User: How can a nanobody grip a largely helical surface rich in acidic side chains, which are costly to pull away from water? My target is a DUF3293 domain-containing protein from Rhodocyclales.

Target sequence: MVKTSELEVAYKATTYRVYLSGGICDLRIGQACEALRCWLETADCEQFSIITAYNPGSQPTDEAINAERQAQLECELLEGNYEPYAGQNVPDSDAWPVEESCFVPDLGPEDACALAEDYGQNAVISGGADGVPHLVWIEASEK

Starting nanobody: QVQLVESGGGLVQPGRSLRLSCAASGYPISYFRMAWYRQAPGKQRELVASIGITGRTRYADSVKGRFTISRDNGKNTVYLQMNSLKPEDTAVYYCNVFGLGYWGQGTQVTVSS

Predicted starting complex, target first:
């Protein structure tokens, strides 16, 4: 895990866009999203995570590689009996790339971190039924 | 283009060991979760082991404690160390980029007295 103040600022200066059945939800860390809260309530969903396989270690990576990594992640989520929804991490600044992501109902922060660690990620987004997303830093596994 | 080539299979007696190799070309496996699958005659292909980009491993219950998956990204190669082999391990072993359609041709492992 690499936690820096630069990375934290970048992650917070990002819109986490999620394409749900009722429409698009644009999320910001620490801010309630009423559309998402309502969606979670209707789905009887008490927790969610947003994860990506793009740009491991926050290092820009070729798009073709990123797309195939995201396909691996989606396959792994489906095998785990999750229902991932498409999303995009859209930074405020053009200095950071747009990344495809998965919005995953019912995936808790511990399991999200374990999964995303296999894809070399620094952090995930997780939240509860109140629809407030939080930044969760991945603690590096030993070895 | 993308090629995965398995090697190291053979005929061995029960209780012996084999080490399989999967050499990749045209594909940078360091970015991907890699897997070994096996398929015995008349059976469905089954996952044996997988290894993520950070080195975390997962194993089928039937091989846990006997098989070890590893990777050498510098050689673009994945390995499967198979110890304490049993007749039930007899199968064609395939290397795969997990969840994707890139497969090797397979290497035969036969465990017979």
């Amino acid at each position: 895990m690499v936690k820096t103040s630069e990375l934290e600022v970048a992650y917070k200066a990002t819109t986490y866009r999620v394409y749900l059945s009722g429409g698009i939800c644009d999320l910001r860390i620490g801010q309630a999203c009423e559309a998402l809260r309502c969606w979670l309530e209707t789905a009887d969903c008490e927790q969610f995570s947003i994860i990506t396989a793009y740009n491991p270690g926050s290092q820009p990576t070729d798009e073709a590689i990123n797309a195939e990594r995201q396909a691996q992640l989606e396959c792994e989520l489906l095998e785990g009996n999750y229902e991932p929804y498409a999303g995009q991490n859209v930074p405020d600044s053009d200095a950071w790339p747009v990344e495809e992501s998965c919005f995953v109902p019912d995936l808790g922060p511990e399991d999200a971190c374990a999964l995303a660690e296999d894809y070399g990620q620094n952090a995930v987004i997780s939240g509860g039924a109140d629809g407030v997303p939080h930044l969760v830093w991945i603690e590096a596994s030993e070895k | 283009q993308v090629q995965l080539v398995e090697s190291g299979g053979g005929l061995v007696q029960p209780g012996r060991s084999l080490r399989l190799s999967c050499a990749a070309s045209g594909y940078p496996i360091s970015y991907f979760r890699m897997a070994w699958y096996r398929q015995a005659p008349g059976k469905q292909r089954e996952l044996v082991a997988s290894i993520g980009i950070t080195g975390r491993t997962r194993y089928a219950d039937s091989v846990k404690g006997r098989f070890t998956i590893s990777r050498d990204n510098g050689k673009n190669t994945v390995y499967l160390q198979m110890n304490s082999l049993k007749p039930e391990d007899t199968a064609v072993y395939y290397c795969n980029v997990f969840g994707l359609g890139y497969w090797g041709q397979g290497t035969q492992v036969t465990v017979s007295s």

Advisor: Burying a carboxylate generally requires hydrogen bonds or salt bridges to replace the lost water. All structures and binding effects here come from computation, not measurement. Numbering runs sequentially along each chain, with no antibody scheme. Each candidate is made from the baseline, the best design so far, and compared with it.

User: What does R33Y do in CDR1?

Advisor: Predicted binding is far weaker. Binder R33 forms a salt bridge with target E76 and a backbone hydrogen bond with Q72. Tyrosine lacks the charge, a likely cause, though the candidate has no reliable pose to inspect.

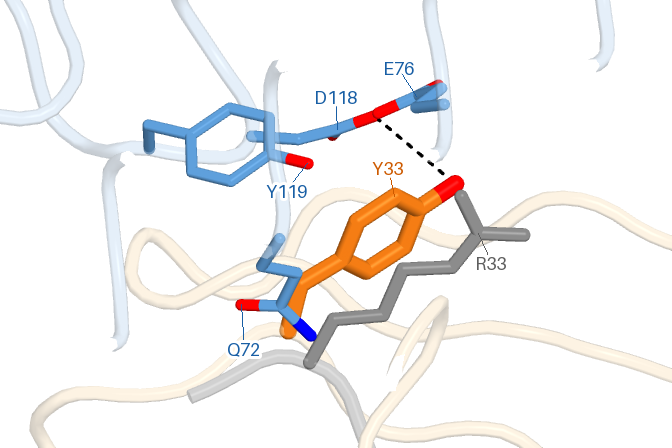
R33Y, with the old side chain gray, the new one orange and target Q72, E76, D118 and Y119 blue. In every panel, a dashed line is a polar contact in that particular model; the description keeps to bonds found in a majority of the models.

User: And Y31G+F98L?

Advisor: Computed binding goes down sharply. Binder Y31 rests against target T61 and I65, while F98, in CDR3, lies against target E76. Smaller residues may give up that packing, but the new arrangement is uncertain and neither change can be blamed alone.

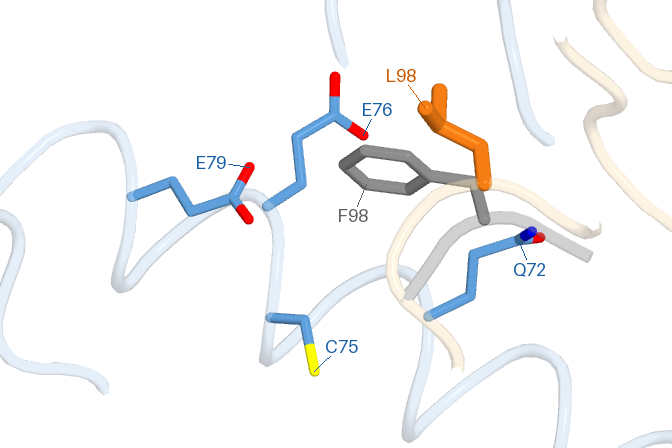
F98L beside target Q72, C75, E76 and E79.

User: What about L100G in CDR3?

Advisor: The modelled interaction gets much weaker. Binder L100 covers target E68, A71 and Q72. Glycine removes the side chain and adds flexibility, either of which could explain why no clear binding mode emerges.

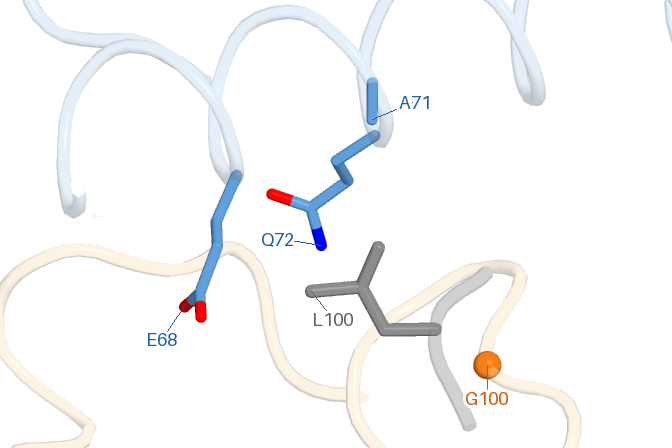
L100G with target E68, A71 and Q72.

User: How does T54D fare in CDR2?

Advisor: It makes predicted binding far weaker. Binder T54 only grazes target E117, D118 and G120. The candidate cannot be placed reliably, but repulsion between aspartate and those acids is plausible.

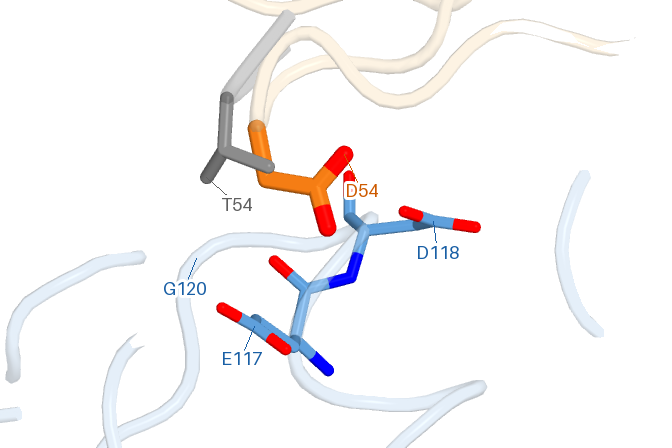
T54D overlaid on the baseline pose, near target E117, D118 and G120.

User: What happens with Y31N?

Advisor: Computed binding drops steeply, leaving the pose in doubt. Asparagine could in principle keep the backbone hydrogen bond to target R69, so the likelier loss is the ring's broad contact with target T61 and I65.

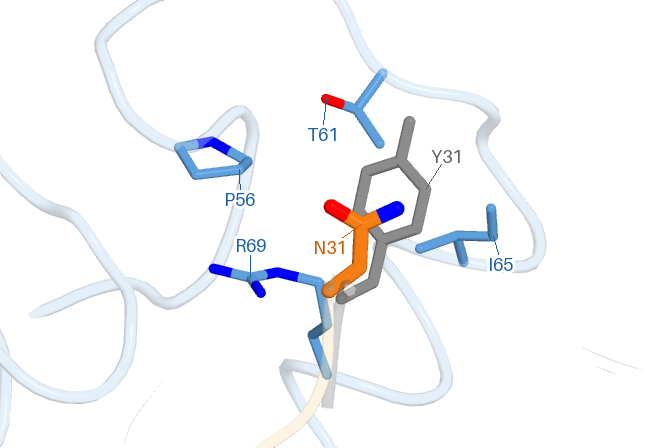
Y31N among target P56, T61, I65 and R69.

User: And I53L+Y102L?

Advisor: Together they leave the modelled interaction much weaker, with no dependable structure. Binder I53 touches target Y119 and G120 and bonds backbone to backbone with D118. In CDR3, Y102 lies against target E68 and hydrogen-bonds to it. Leucine's side chain cannot supply that bond, but the two effects are not separable.

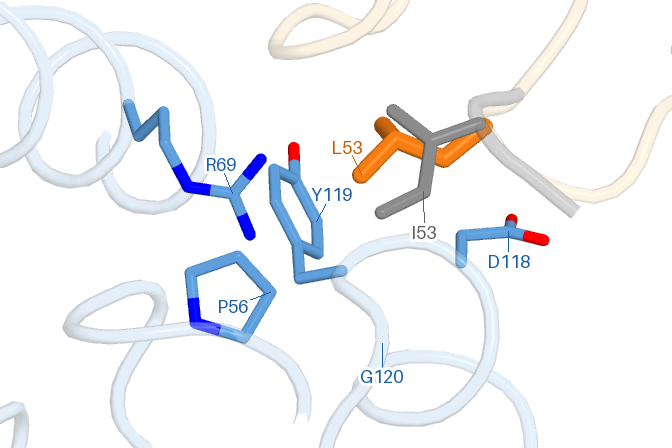
I53L with target P56, R69, D118, Y119 and G120.

User: What does Y27F do in CDR1?

Advisor: Predicted binding is much weaker. Binder Y27 also leans on target E68 and hydrogen-bonds to it. Although the new pose is unresolved, phenylalanine lacks only the hydroxyl, which suggests that this bond matters.

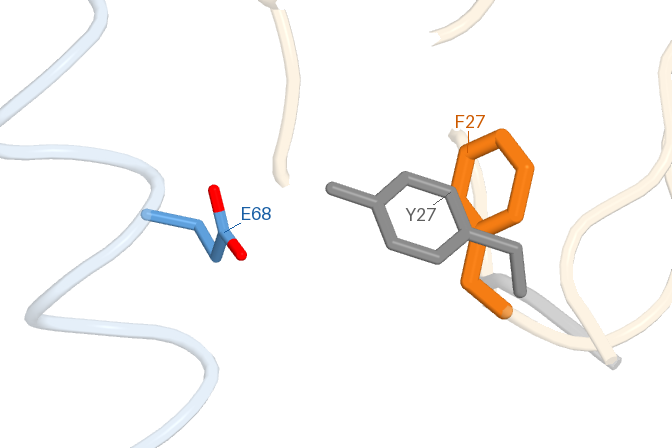
Y27F next to target E68.

User: How about G52Q+I53P?

Advisor: Computed binding goes far down, so the starting design remains the baseline. Binder G52 just brushes target D118, whose backbone bonds with binder I53. Glutamine may crowd the loop, and proline, rigid and lacking an amide hydrogen, may reshape it. No trustworthy pose is available to check either idea.

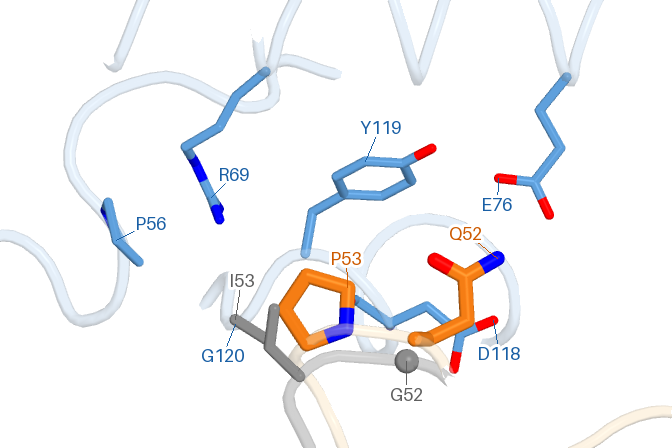
G52Q+I53P overlaid on the baseline pose, with target P56, R69, E76, D118, Y119 and G120.

User: What about F98Y?

Advisor: Predicted binding is stronger, and this becomes the baseline. Binder Y98 keeps the backbone hydrogen bond to target Q72 and the contact with E76, adds packing against C75 and E79, and hydrogen-bonds to E79. These gains apparently outweigh binder I53 losing its backbone bond to target D118 and its contact with G120.

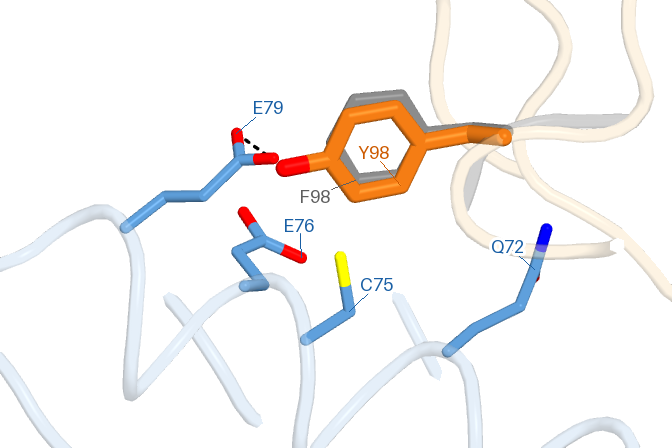
F98Y with target Q72, C75, E76 and E79.

User: And I53D?

Advisor: The modelled interaction gets stronger, so I53D joins F98Y in the baseline. Binder position 53 trades packing against target D118 and Y119 for a salt bridge with R69. An acid can apparently suit this acidic site when a positive partner is within reach. Meanwhile, binder Y31 stops packing against target R69, and binder R33 loses its bridge to E76.

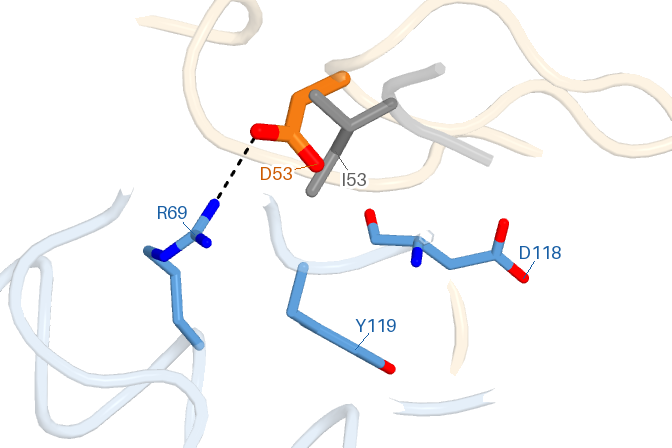
I53D near target R69, D118 and Y119.

User: How does Y31I compare?

Advisor: Computed binding goes down, and Y31 stays. Isoleucine retains the contact with target I65 and the backbone bond to R69 but loses T61. Binder R33 regains its bridge to target E76, evidently without making up the difference. As with asparagine, tyrosine's reach seems to be missed.

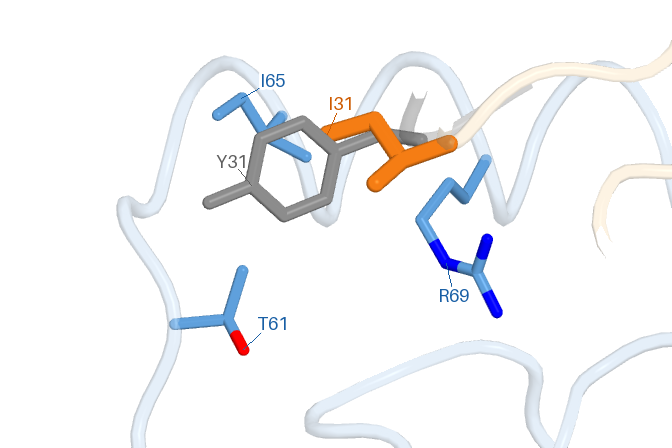
Y31I beside target T61, I65 and R69.

User: What happens with L100Y?

Advisor: Predicted binding is far weaker. In the baseline, leucine nestles against target E68 and Q72, whereas the tyrosine candidate finds no convincing placement. Taken with glycine, this suggests a space suited to a medium-sized nonpolar side chain.

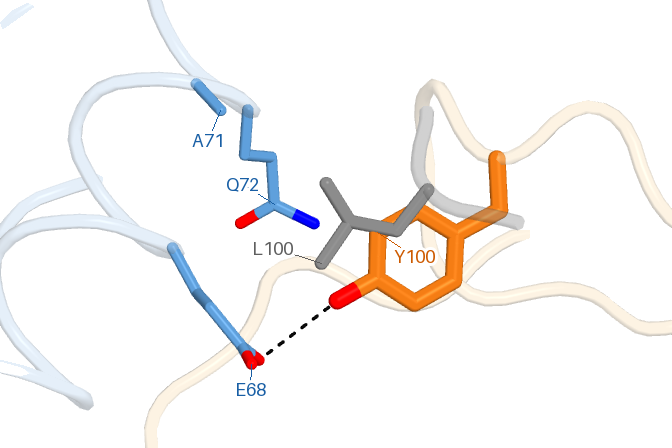
L100Y with target E68, A71 and Q72.

User: And D53Y+T54R?

Advisor: Computed binding goes up, and both changes enter the baseline. Binder Y53 gives up the bridge to target R69 and spreads over P56, D118, Y119 and G120. Where threonine hardly made contact, binder R54 lies along target E117, D118 and G120, with a salt bridge to E117 and backbone hydrogen bonding to D118.

Binder R33 also recovers its bridge to target E76, while binder R56 swaps a salt bridge with D118 for a backbone hydrogen bond. Broader packing and complementary charge are both plausible reasons, but neither change is tested alone.

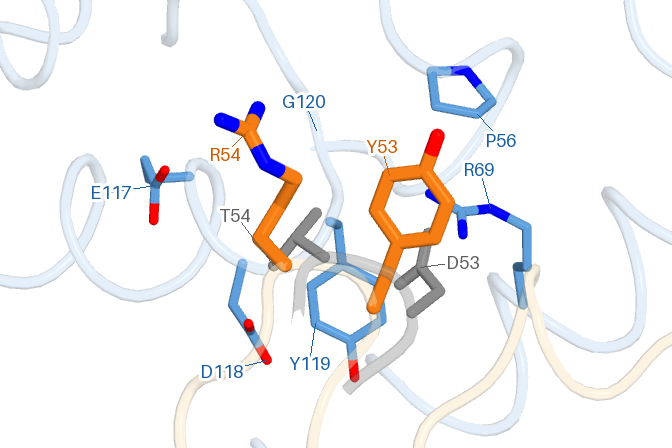
D53Y+T54R among target P56, R69, E117, D118, Y119 and G120.

User: What does R56Y do in CDR2?

Advisor: The modelled interaction gets far weaker. Binder R56 rests against target D118 alongside that backbone bond. With the new geometry uncertain, one possibility is that a stiff, neutral ring suits this acidic patch less than flexible, positive arginine.

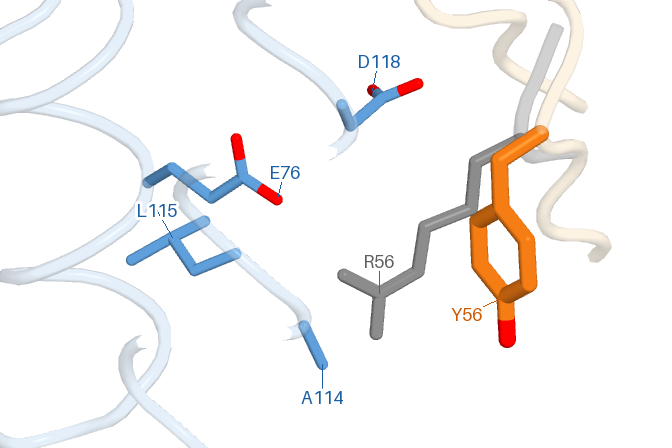
R56Y overlaid on the baseline pose, near target E76, A114, L115 and D118.

User: What about the reversal Y98F?

Advisor: Predicted binding is about the same, and the baseline keeps Y98. Phenylalanine loses the hydrogen bond to target E79 but preserves the backbone bond to Q72 and packing against C75, E76 and E79. The hydroxyl thus looks dispensable here despite the earlier gain, perhaps because phenylalanine now reaches C75 and E79 too.

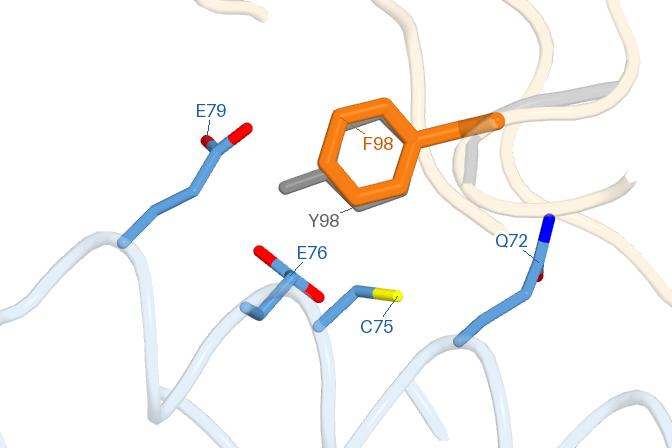
Y98F beside target Q72, C75, E76 and E79.

User: And Y98W?

Advisor: Computed binding is essentially unchanged, so Y98 stays. Tryptophan keeps the packing and backbone bond, lacks the hydrogen bond to target E79, and also presses against Q72. Binder P28 gains contact with target I65, while binder R54 and R56 lose their backbone bonds to D118. These shifts may cancel out.

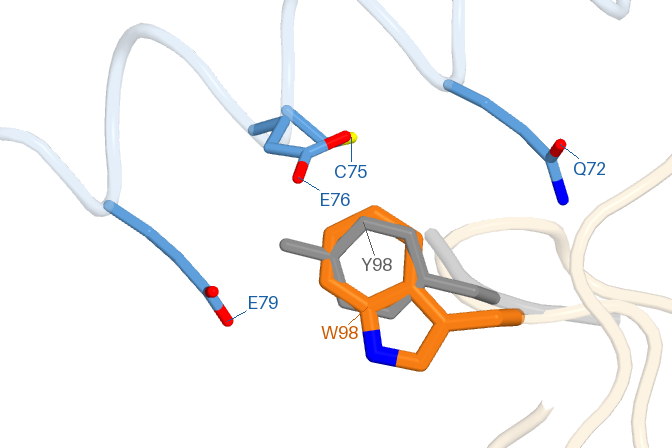
Y98W with target Q72, C75, E76 and E79.

User: Which design is best overall?

Advisor: The one carrying I53Y+T54R+F98Y, whose predicted binding is far stronger than the starting nanobody's and whose interface is modelled with confidence.

Final sequence: QVQLVESGGGLVQPGRSLRLSCAASGYPISYFRMAWYRQAPGKQRELVASIGYRGRTRYADSVKGRFTISRDNGKNTVYLQMNSLKPEDTAVYYCNVYGLGYWGQGTQVTVSS

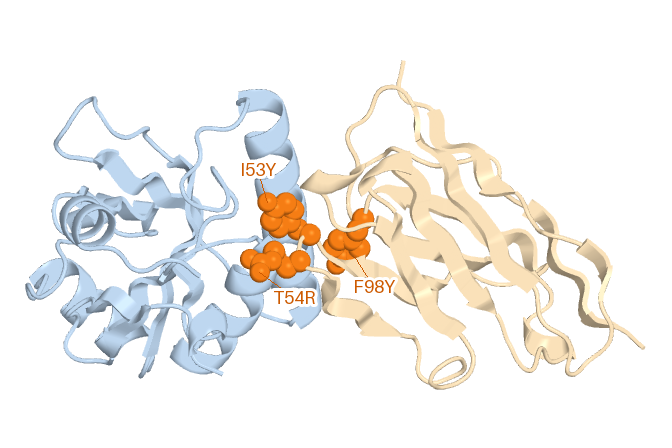
The final complex, with the target pale blue, the binder pale orange and side chains that differ from the start as orange spheres.

User: What does this target want from a binder?

Advisor: The predictions favor aromatic packing combined with polar partners for the target's acids. On the binder, that means tyrosines at 27 and 102 to hydrogen-bond with target E68, Y31 and F32 against target I65 and R69, and leucine at 100 against target E68 and Q72. Position 98 suits an aromatic ring, with F, Y and W comparable in the final setting.

They also favor binder R33 and R58 facing target E76, and R54 and R56 at the target's E117 and D118 patch. Alongside R54, binder Y53 covers target P56 and Y119.

The predictions argue against replacing R33 or R56 with tyrosine, putting an acid at 54, removing the hydroxyl at 27, shrinking Y31, or making position 100 much smaller or bulkier.